# Point mutations in a minibinder against an ABM domain-containing protein

The target was an ABM domain-containing protein from the archaeal group Nitrososphaerota, and the sequence used may represent a single domain of it.

Target sequence: MSKPDKTVKKFFVMLFSGKISEAEKILERLKKSLSDEKEKGYYDALYGIYYAYVNDDYESFVYKLWTNQDFRKQRKKLAEEFRKMAESPFTINPSFYRAWSDFLNMLPELPQPHKLSQKESS

Starting design, a 65-residue minibinder: NEEEEEEEEIRIKLAQLRYSLRFLKKRKGFSKFELMIFVNLFIDENPEIDPDAVADVVKEVLSEN

The site on the target combined helices and loops. Its helices supplied hydrophobic side chains, including Phe61, Phe82, Met85, Phe96, Tyr97 and Trp100, alongside the acidic Asp44 and Glu81. One loop contributed Asp57, Glu59 and Ser60, and another Phe90 to Asn93. The binder faced this surface with two helices and the loop connecting them. Each mutation was made in the binder, starting from the best design so far.

All structures and effects described here were predicted rather than measured, and real binding may differ.

## 1. p.Phe42His

Introduced into the starting design, p.Phe42His produced no net change in predicted binding. Phe42, in the binder's second helix, lay against the target's Ile92, and histidine did the same. A smaller, more polar ring was apparently adequate for this limited contact. The starting design was retained.

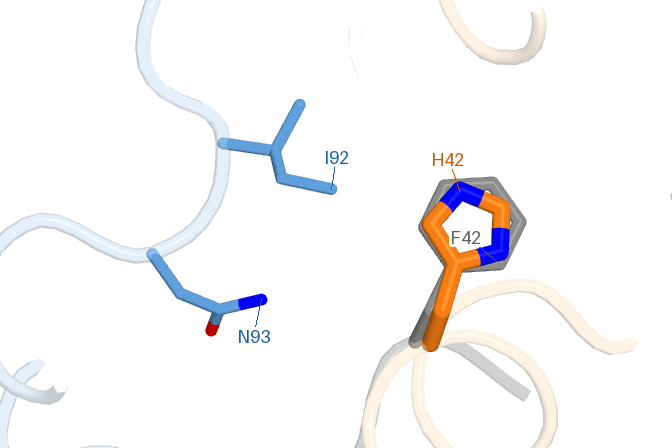
The p.Phe42His site near Ile92 and Asn93, with the old side chain in gray, the new one in orange and target residues in blue. Each close-up shows one of several predicted models, with close polar atoms joined by dashes; some don't hold up in repeat predictions, and the text doesn't count them.

## 2. p.Leu41Thr

In silico, the affinity of the p.Leu41Thr mutant was on par with that of the starting design. In the second helix, leucine had rested on the target's Lys40, Gly41, Asn93 and Phe96. The shorter threonine exchanged this packing for a hydrogen bond to the target's Asp44. Elsewhere, the binder's Leu17 reached Ile92, while its Glu45 lost a hydrogen bond to Asn93. These changes may have offset one another, and leucine was kept.

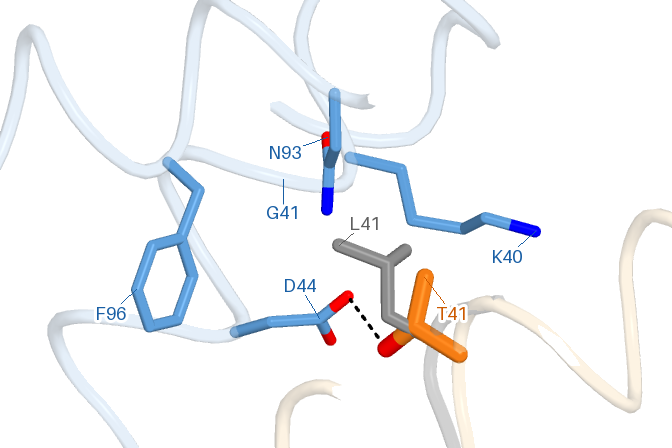
The p.Leu41Thr mutation beside the target's Lys40, Gly41, Asp44, Asn93 and Phe96.

## 3. p.Gln16Glu

With p.Gln16Glu in place, the binder was predicted to hold the target more loosely. Gln16, in the first helix, had touched the target's Phe90 and Ile92 and formed a hydrogen bond with the Phe90 backbone. Glutamate kept only the Ile92 contact. Unlike an amide, a carboxylate cannot donate a hydrogen bond to a backbone carbonyl, which probably contributed to the decline. The binder's Tyr19 also left Phe90, and its Glu45 lost the bond to Asn93. The mutation was discarded.

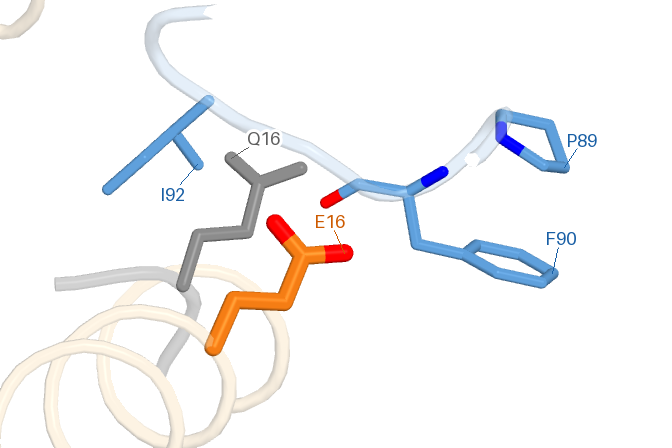
The p.Gln16Glu mutation next to Pro89, Phe90 and Ile92 of the target.

## 4. p.Ile37Arg

Introduced into the starting design, p.Ile37Arg produced a gain in predicted binding. Isoleucine in the second helix had packed against the target's Asp44 and Tyr47, whereas arginine lay along Tyr47 and Gly48. Its long side chain could preserve nonpolar contact while bringing a positive charge near the acidic Asp44, a plausible source of the gain. The binder's Ser31 did lose contact with Ser60, and its Glu34 lost a hydrogen bond to the Val62 backbone. This mutant became the best design so far.

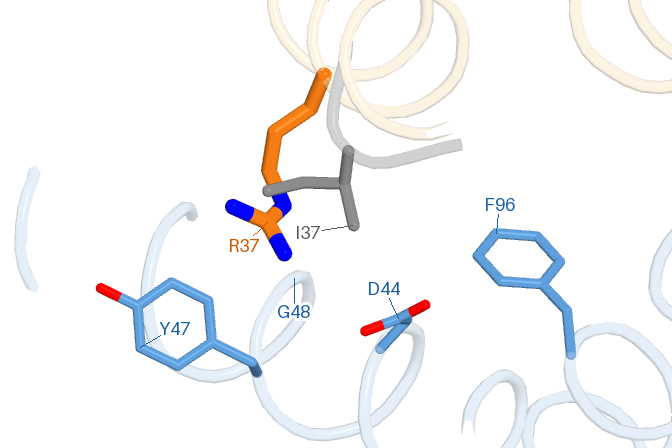
The p.Ile37Arg mutation with the target's Asp44, Tyr47, Gly48 and Phe96.

## 5. p.Glu6Leu

The computed affinity of the p.Glu6Leu mutant matched that of the best design so far. Position 6 lay early in the first helix, where neither glutamate nor leucine made lasting contact with the target. Replacing a charge with a hydrophobic group presumably mattered little so far from the interface. Glutamate was retained.

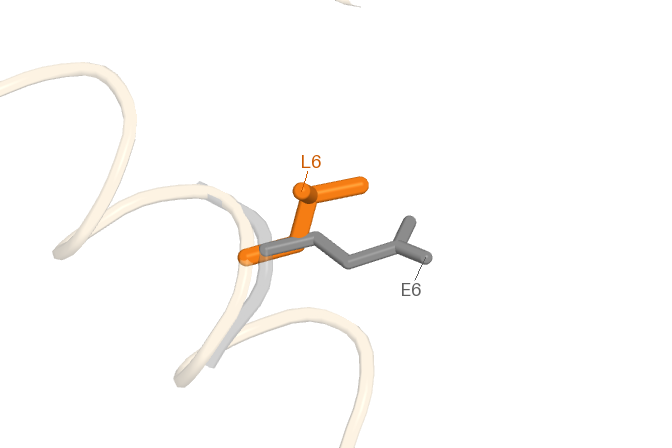
The p.Glu6Leu mutation, with no target residue near enough to be drawn.

## 6. p.Phe23Tyr

Once p.Phe23Tyr was made, the binder was expected to bind less tightly. Phe23, in the first helix, had nestled among the target's Glu81, Phe82, Met85 and Tyr97, but tyrosine reached only Met85 and Tyr97. The added hydroxyl found no hydrogen-bonding partner on the target and may have displaced the ring from a snug, largely nonpolar site. The binder's Gln16 and Tyr19 also stopped packing on Phe90, and Tyr19 left Met85. New contacts from its Ser31, Glu34 and Leu41 evidently did not compensate, and phenylalanine stayed.

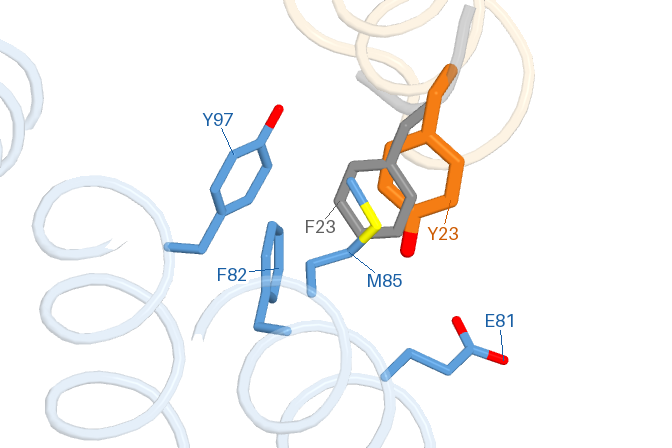
The p.Phe23Tyr mutation among the target's Glu81, Phe82, Met85 and Tyr97.

## 7. p.Glu34Arg

Introduced into the best design so far, p.Glu34Arg produced a large loss in predicted binding. Glu34, near the start of the second helix, had lain against the target's Ser60 and Phe61 and hydrogen-bonded to the Phe61 backbone, despite the like charge of Asp57 nearby. Arginine removed that repulsion but gave up these contacts, touching Gly48 instead. Hydrogen bonds along the binder's first helix were also rearranged. A carboxylate is well suited to accepting a hydrogen bond from a backbone amide, and this seemingly outweighed the charge mismatch. The mutation was dropped.

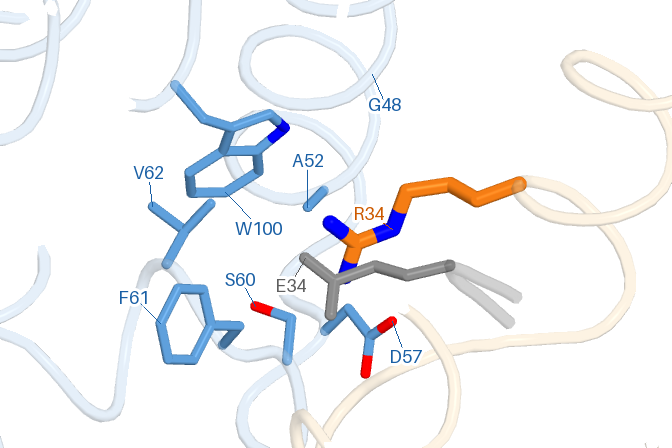
The p.Glu34Arg mutation, with target residues including Gly48, Asp57, Ser60 and Phe61.

## 8. p.Lys28Val

In silico, the affinity of the p.Lys28Val mutant improved over the best design so far. At the end of the first helix, lysine had contacted the target's Phe61, Leu78 and Phe82 and formed a salt bridge with Glu81. Valine touched only the phenylalanines, whose rings may have suited a compact hydrophobic neighbor better than a flexible, charged one. The binder's Arg27 meanwhile gained a hydrogen bond to Gln74 and packing on Leu78, which may also have helped. Although its Tyr19, Phe30 and Phe38 lost some packing, Val28 was carried forward alongside Arg37.

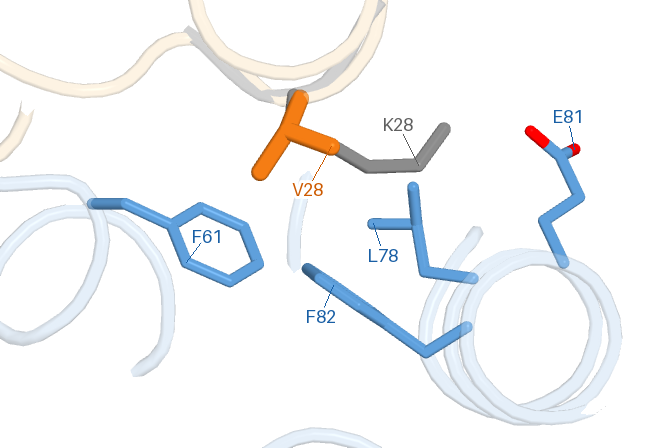
The p.Lys28Val mutation facing the target's Phe61, Leu78, Glu81 and Phe82.

## 9. p.Ser20Glu

With p.Ser20Glu in place, the binder was predicted to hold the target more tightly. Serine in the first helix had offered only a hydrogen bond to the target's Tyr97. Glutamate preserved it, added one to the Ile92 backbone, and packed against Met85, Thr91, Ile92 and Tyr97. The longer side chain appeared to fill space that serine could not reach, with polar partners available for its carboxylate. The binder's Gln16 lost its bond to the Phe90 backbone and its Leu24 left Phe82, yet the mutant became the best design so far.

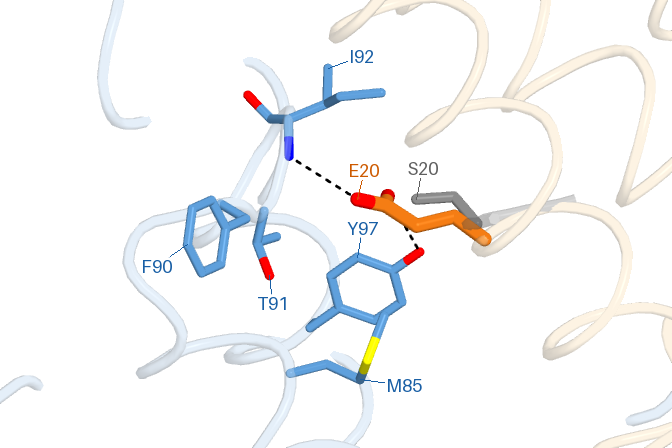
The p.Ser20Glu mutation with the target's Met85, Phe90, Thr91, Ile92 and Tyr97.

## 10. p.Leu17Phe

Added to the best design so far, p.Leu17Phe left predicted binding essentially unchanged. Leucine in the first helix only grazed the target's Ile92, and the larger ring did no more, suggesting a peripheral position. The binder's Phe33 and Phe38 lost contact with Tyr51 and Tyr97, respectively, at no evident cost. Leucine was kept.

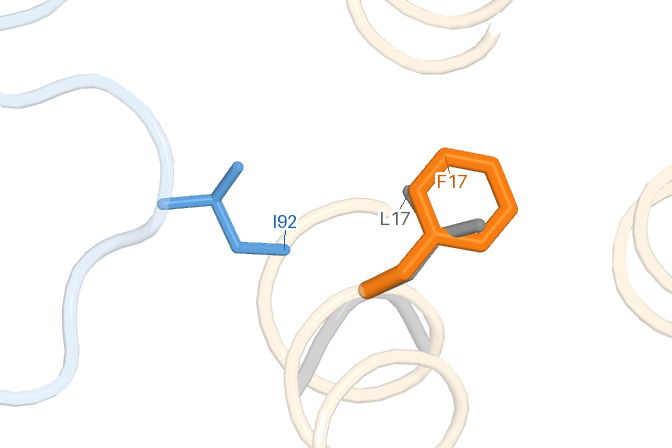
The p.Leu17Phe mutation near the target's Ile92.

## 11. p.Glu34Ile

The computed affinity of the p.Glu34Ile mutant fell far below that of the best design so far. Isoleucine packed against the target's Phe61, Phe82 and Trp100, but lacked glutamate's Ser60 contact and could not replace its hydrogen bond to the Phe61 backbone. The binder shifted on the target, with its Gln16 leaving Ile92 and its Tyr19 and Glu20 leaving Met85, although Glu20 gained a hydrogen bond to Thr91. This suggested that Glu34 helped to position the whole binder, and it was retained.

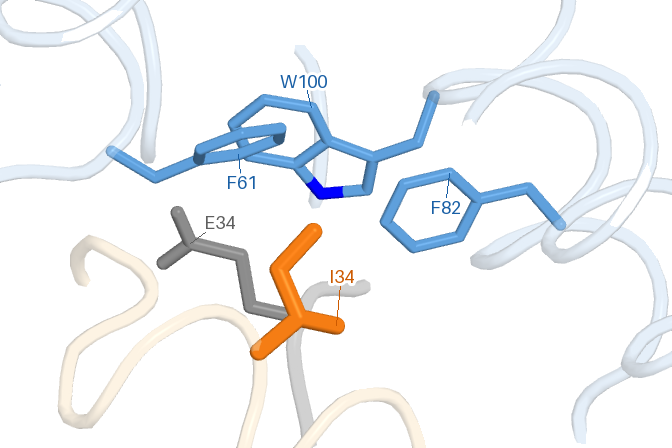
The p.Glu34Ile mutation near the target's Phe61, Phe82 and Trp100, with the previous binder superimposed on the new pose.

## 12. p.Phe30Ile

Once p.Phe30Ile was made, the binder was expected to bind much more loosely. From the connecting loop, Phe30 had reached into the aromatic cluster of the target's Phe61, Phe96 and Trp100. Isoleucine contacted only Trp100, and the binder's Leu24, Glu34 and Leu41 lost packing on the target's Phe96, Phe61 and Asp44, respectively. Hydrophobicity alone seemed insufficient, since the shorter, branched side chain could not span the cluster as a flat ring did. The mutation was discarded.

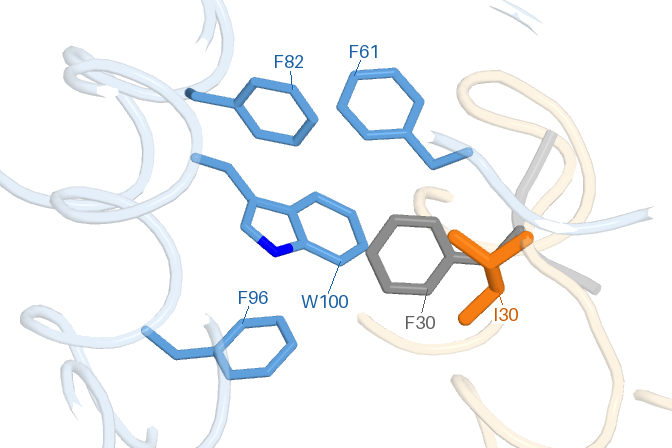
The p.Phe30Ile mutation amid the target's Phe61, Phe82, Phe96 and Trp100.

## 13. p.Glu34Met

Introduced into the best design so far, p.Glu34Met produced a large loss in predicted binding. Methionine resembles glutamate in length and flexibility, but it touched the target's Trp100 in place of Ser60 and Phe61 and made no backbone hydrogen bond. The binder's Arg27, Gly29 and Ser31 also lost their respective contacts with Leu78, Lys64 and Glu59. Similar reach without the carboxylate was apparently not enough, so glutamate stayed.

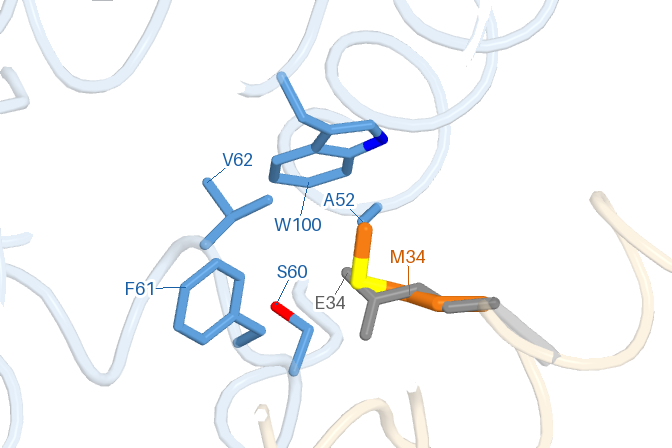
The p.Glu34Met mutation with the target's Ala52, Ser60, Phe61, Val62 and Trp100.

## 14. p.Ser31Gly

In silico, the affinity of the p.Ser31Gly mutant was on par with the best design so far. Ser31, in the binder's loop, had hydrogen-bonded to the target's Asp57 and rested against Glu59 and Ser60. Glycine merely brushed Glu59, Ser60 and Phe61. The lost bond thus seemed to contribute little, perhaps because water could replace it. The mutation was not carried forward.

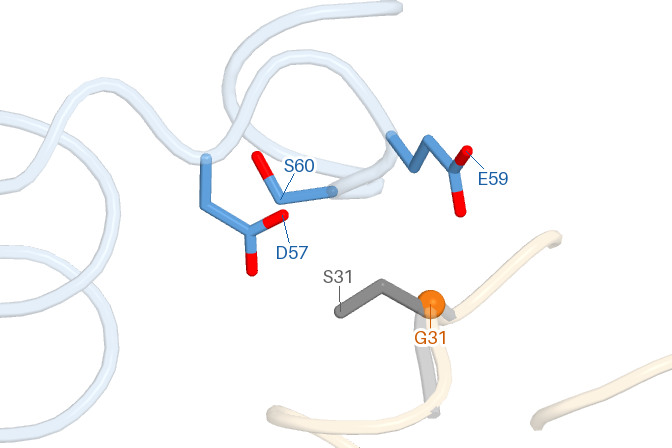
The p.Ser31Gly mutation beside the target's Asp57, Glu59 and Ser60.

## 15. p.Ser31Asn

With p.Ser31Asn in place, the binder was predicted to bind as before. Asparagine, also a hydrogen-bond donor, reproduced serine's bond to the target's Asp57 and its contacts with Glu59 and Ser60. Together with the glycine mutant, this suggested a loop position that tolerated several small residues. Serine was retained.

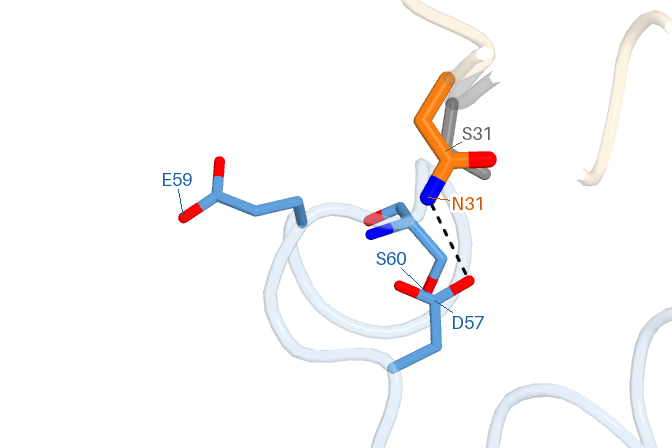
The p.Ser31Asn mutation facing Asp57, Glu59 and Ser60 of the target.

## 16. p.Glu34Trp

Added to the best design so far, p.Glu34Trp produced a steep loss in predicted binding. The bulky indole packed against the target's Ala45, Gly48, Ile49, Phe96 and Trp100, abandoning glutamate's contacts with Ser60 and Phe61. The binder's Arg37 and Phe38 gained packing, but its Leu24 and Arg27 lost some, and its Gly29 lost the bond to Lys64. As with arginine, isoleucine and methionine, new packing apparently could not replace the hydrogen bond to the Phe61 backbone. The mutation was dropped.

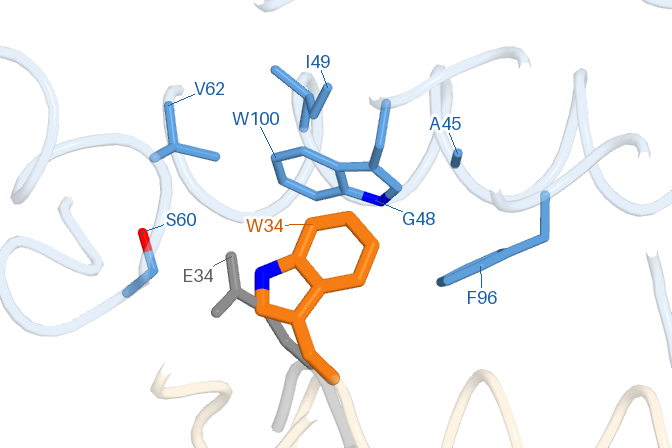
The p.Glu34Trp mutation, with target residues including Ala45, Gly48, Ile49, Phe96 and Trp100.

## 17. p.Gly29Gln

The computed affinity of the p.Gly29Gln mutant was level with that of the best design so far. Gly29, in the binder's loop, had hydrogen-bonded to the target's Lys64 through its backbone, so the bond could survive a change of side chain. Glutamine kept it and added contact with Phe71, while the binder's Phe33 left Tyr51. With no net benefit, glycine was kept.

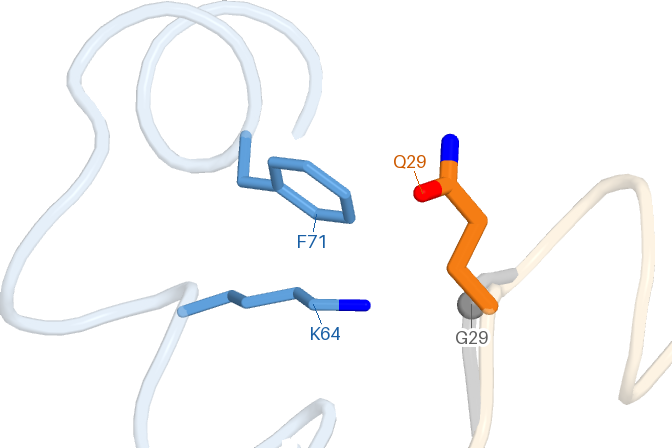
The p.Gly29Gln mutation near the target's Lys64 and Phe71.

## The final design and the preferences of the site

The best design overall carried p.Ile37Arg, p.Lys28Val and p.Ser20Glu, and was predicted to bind far better than the starting design. In its confidently modelled interface, the binder's Arg37 formed a salt bridge with the target's Asp44, and its Arg27 formed one with Glu81, the former partner of Lys28.

Final sequence: NEEEEEEEEIRIKLAQLRYELRFLKKRVGFSKFELMRFVNLFIDENPEIDPDAVADVVKEVLSEN

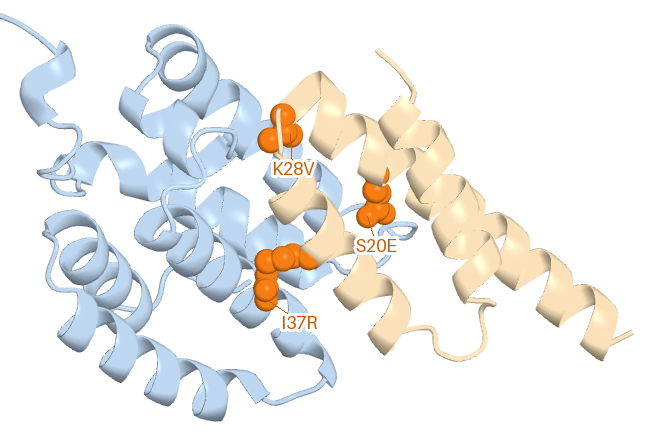
The final complex, with the target in pale blue, the binder in pale orange and the side chains that differ from the start as orange spheres.

The predictions favored a hydrophobic center held in place by specific polar contacts. In that center, they favored phenylalanine at binder position 30, spanning the target's Phe61, Phe96 and Trp100, phenylalanine at 23 against Phe82 and Met85, and a compact nonpolar valine at 28. The binder's Leu24 and Phe38 covered Phe96 and Tyr97 but were never varied.

Among polar residues, the predictions favored glutamate at binder position 34, bonded to the target's Phe61 backbone, and glutamate at 20, reaching Tyr97 and the Ile92 backbone. Arginine was preferred to isoleucine at 37, near the target's Asp44, and glutamine to glutamate at 16, although that comparison preceded Glu20. Binder positions 6, 17, 29, 31, 41 and 42 tolerated the substitutions tried, without gain.

The changes to avoid, as predicted, were an acid at position 16, a hydroxyl on the ring at 23 and, above all, a smaller aliphatic side chain at 30 or a basic or hydrophobic replacement for Glu34.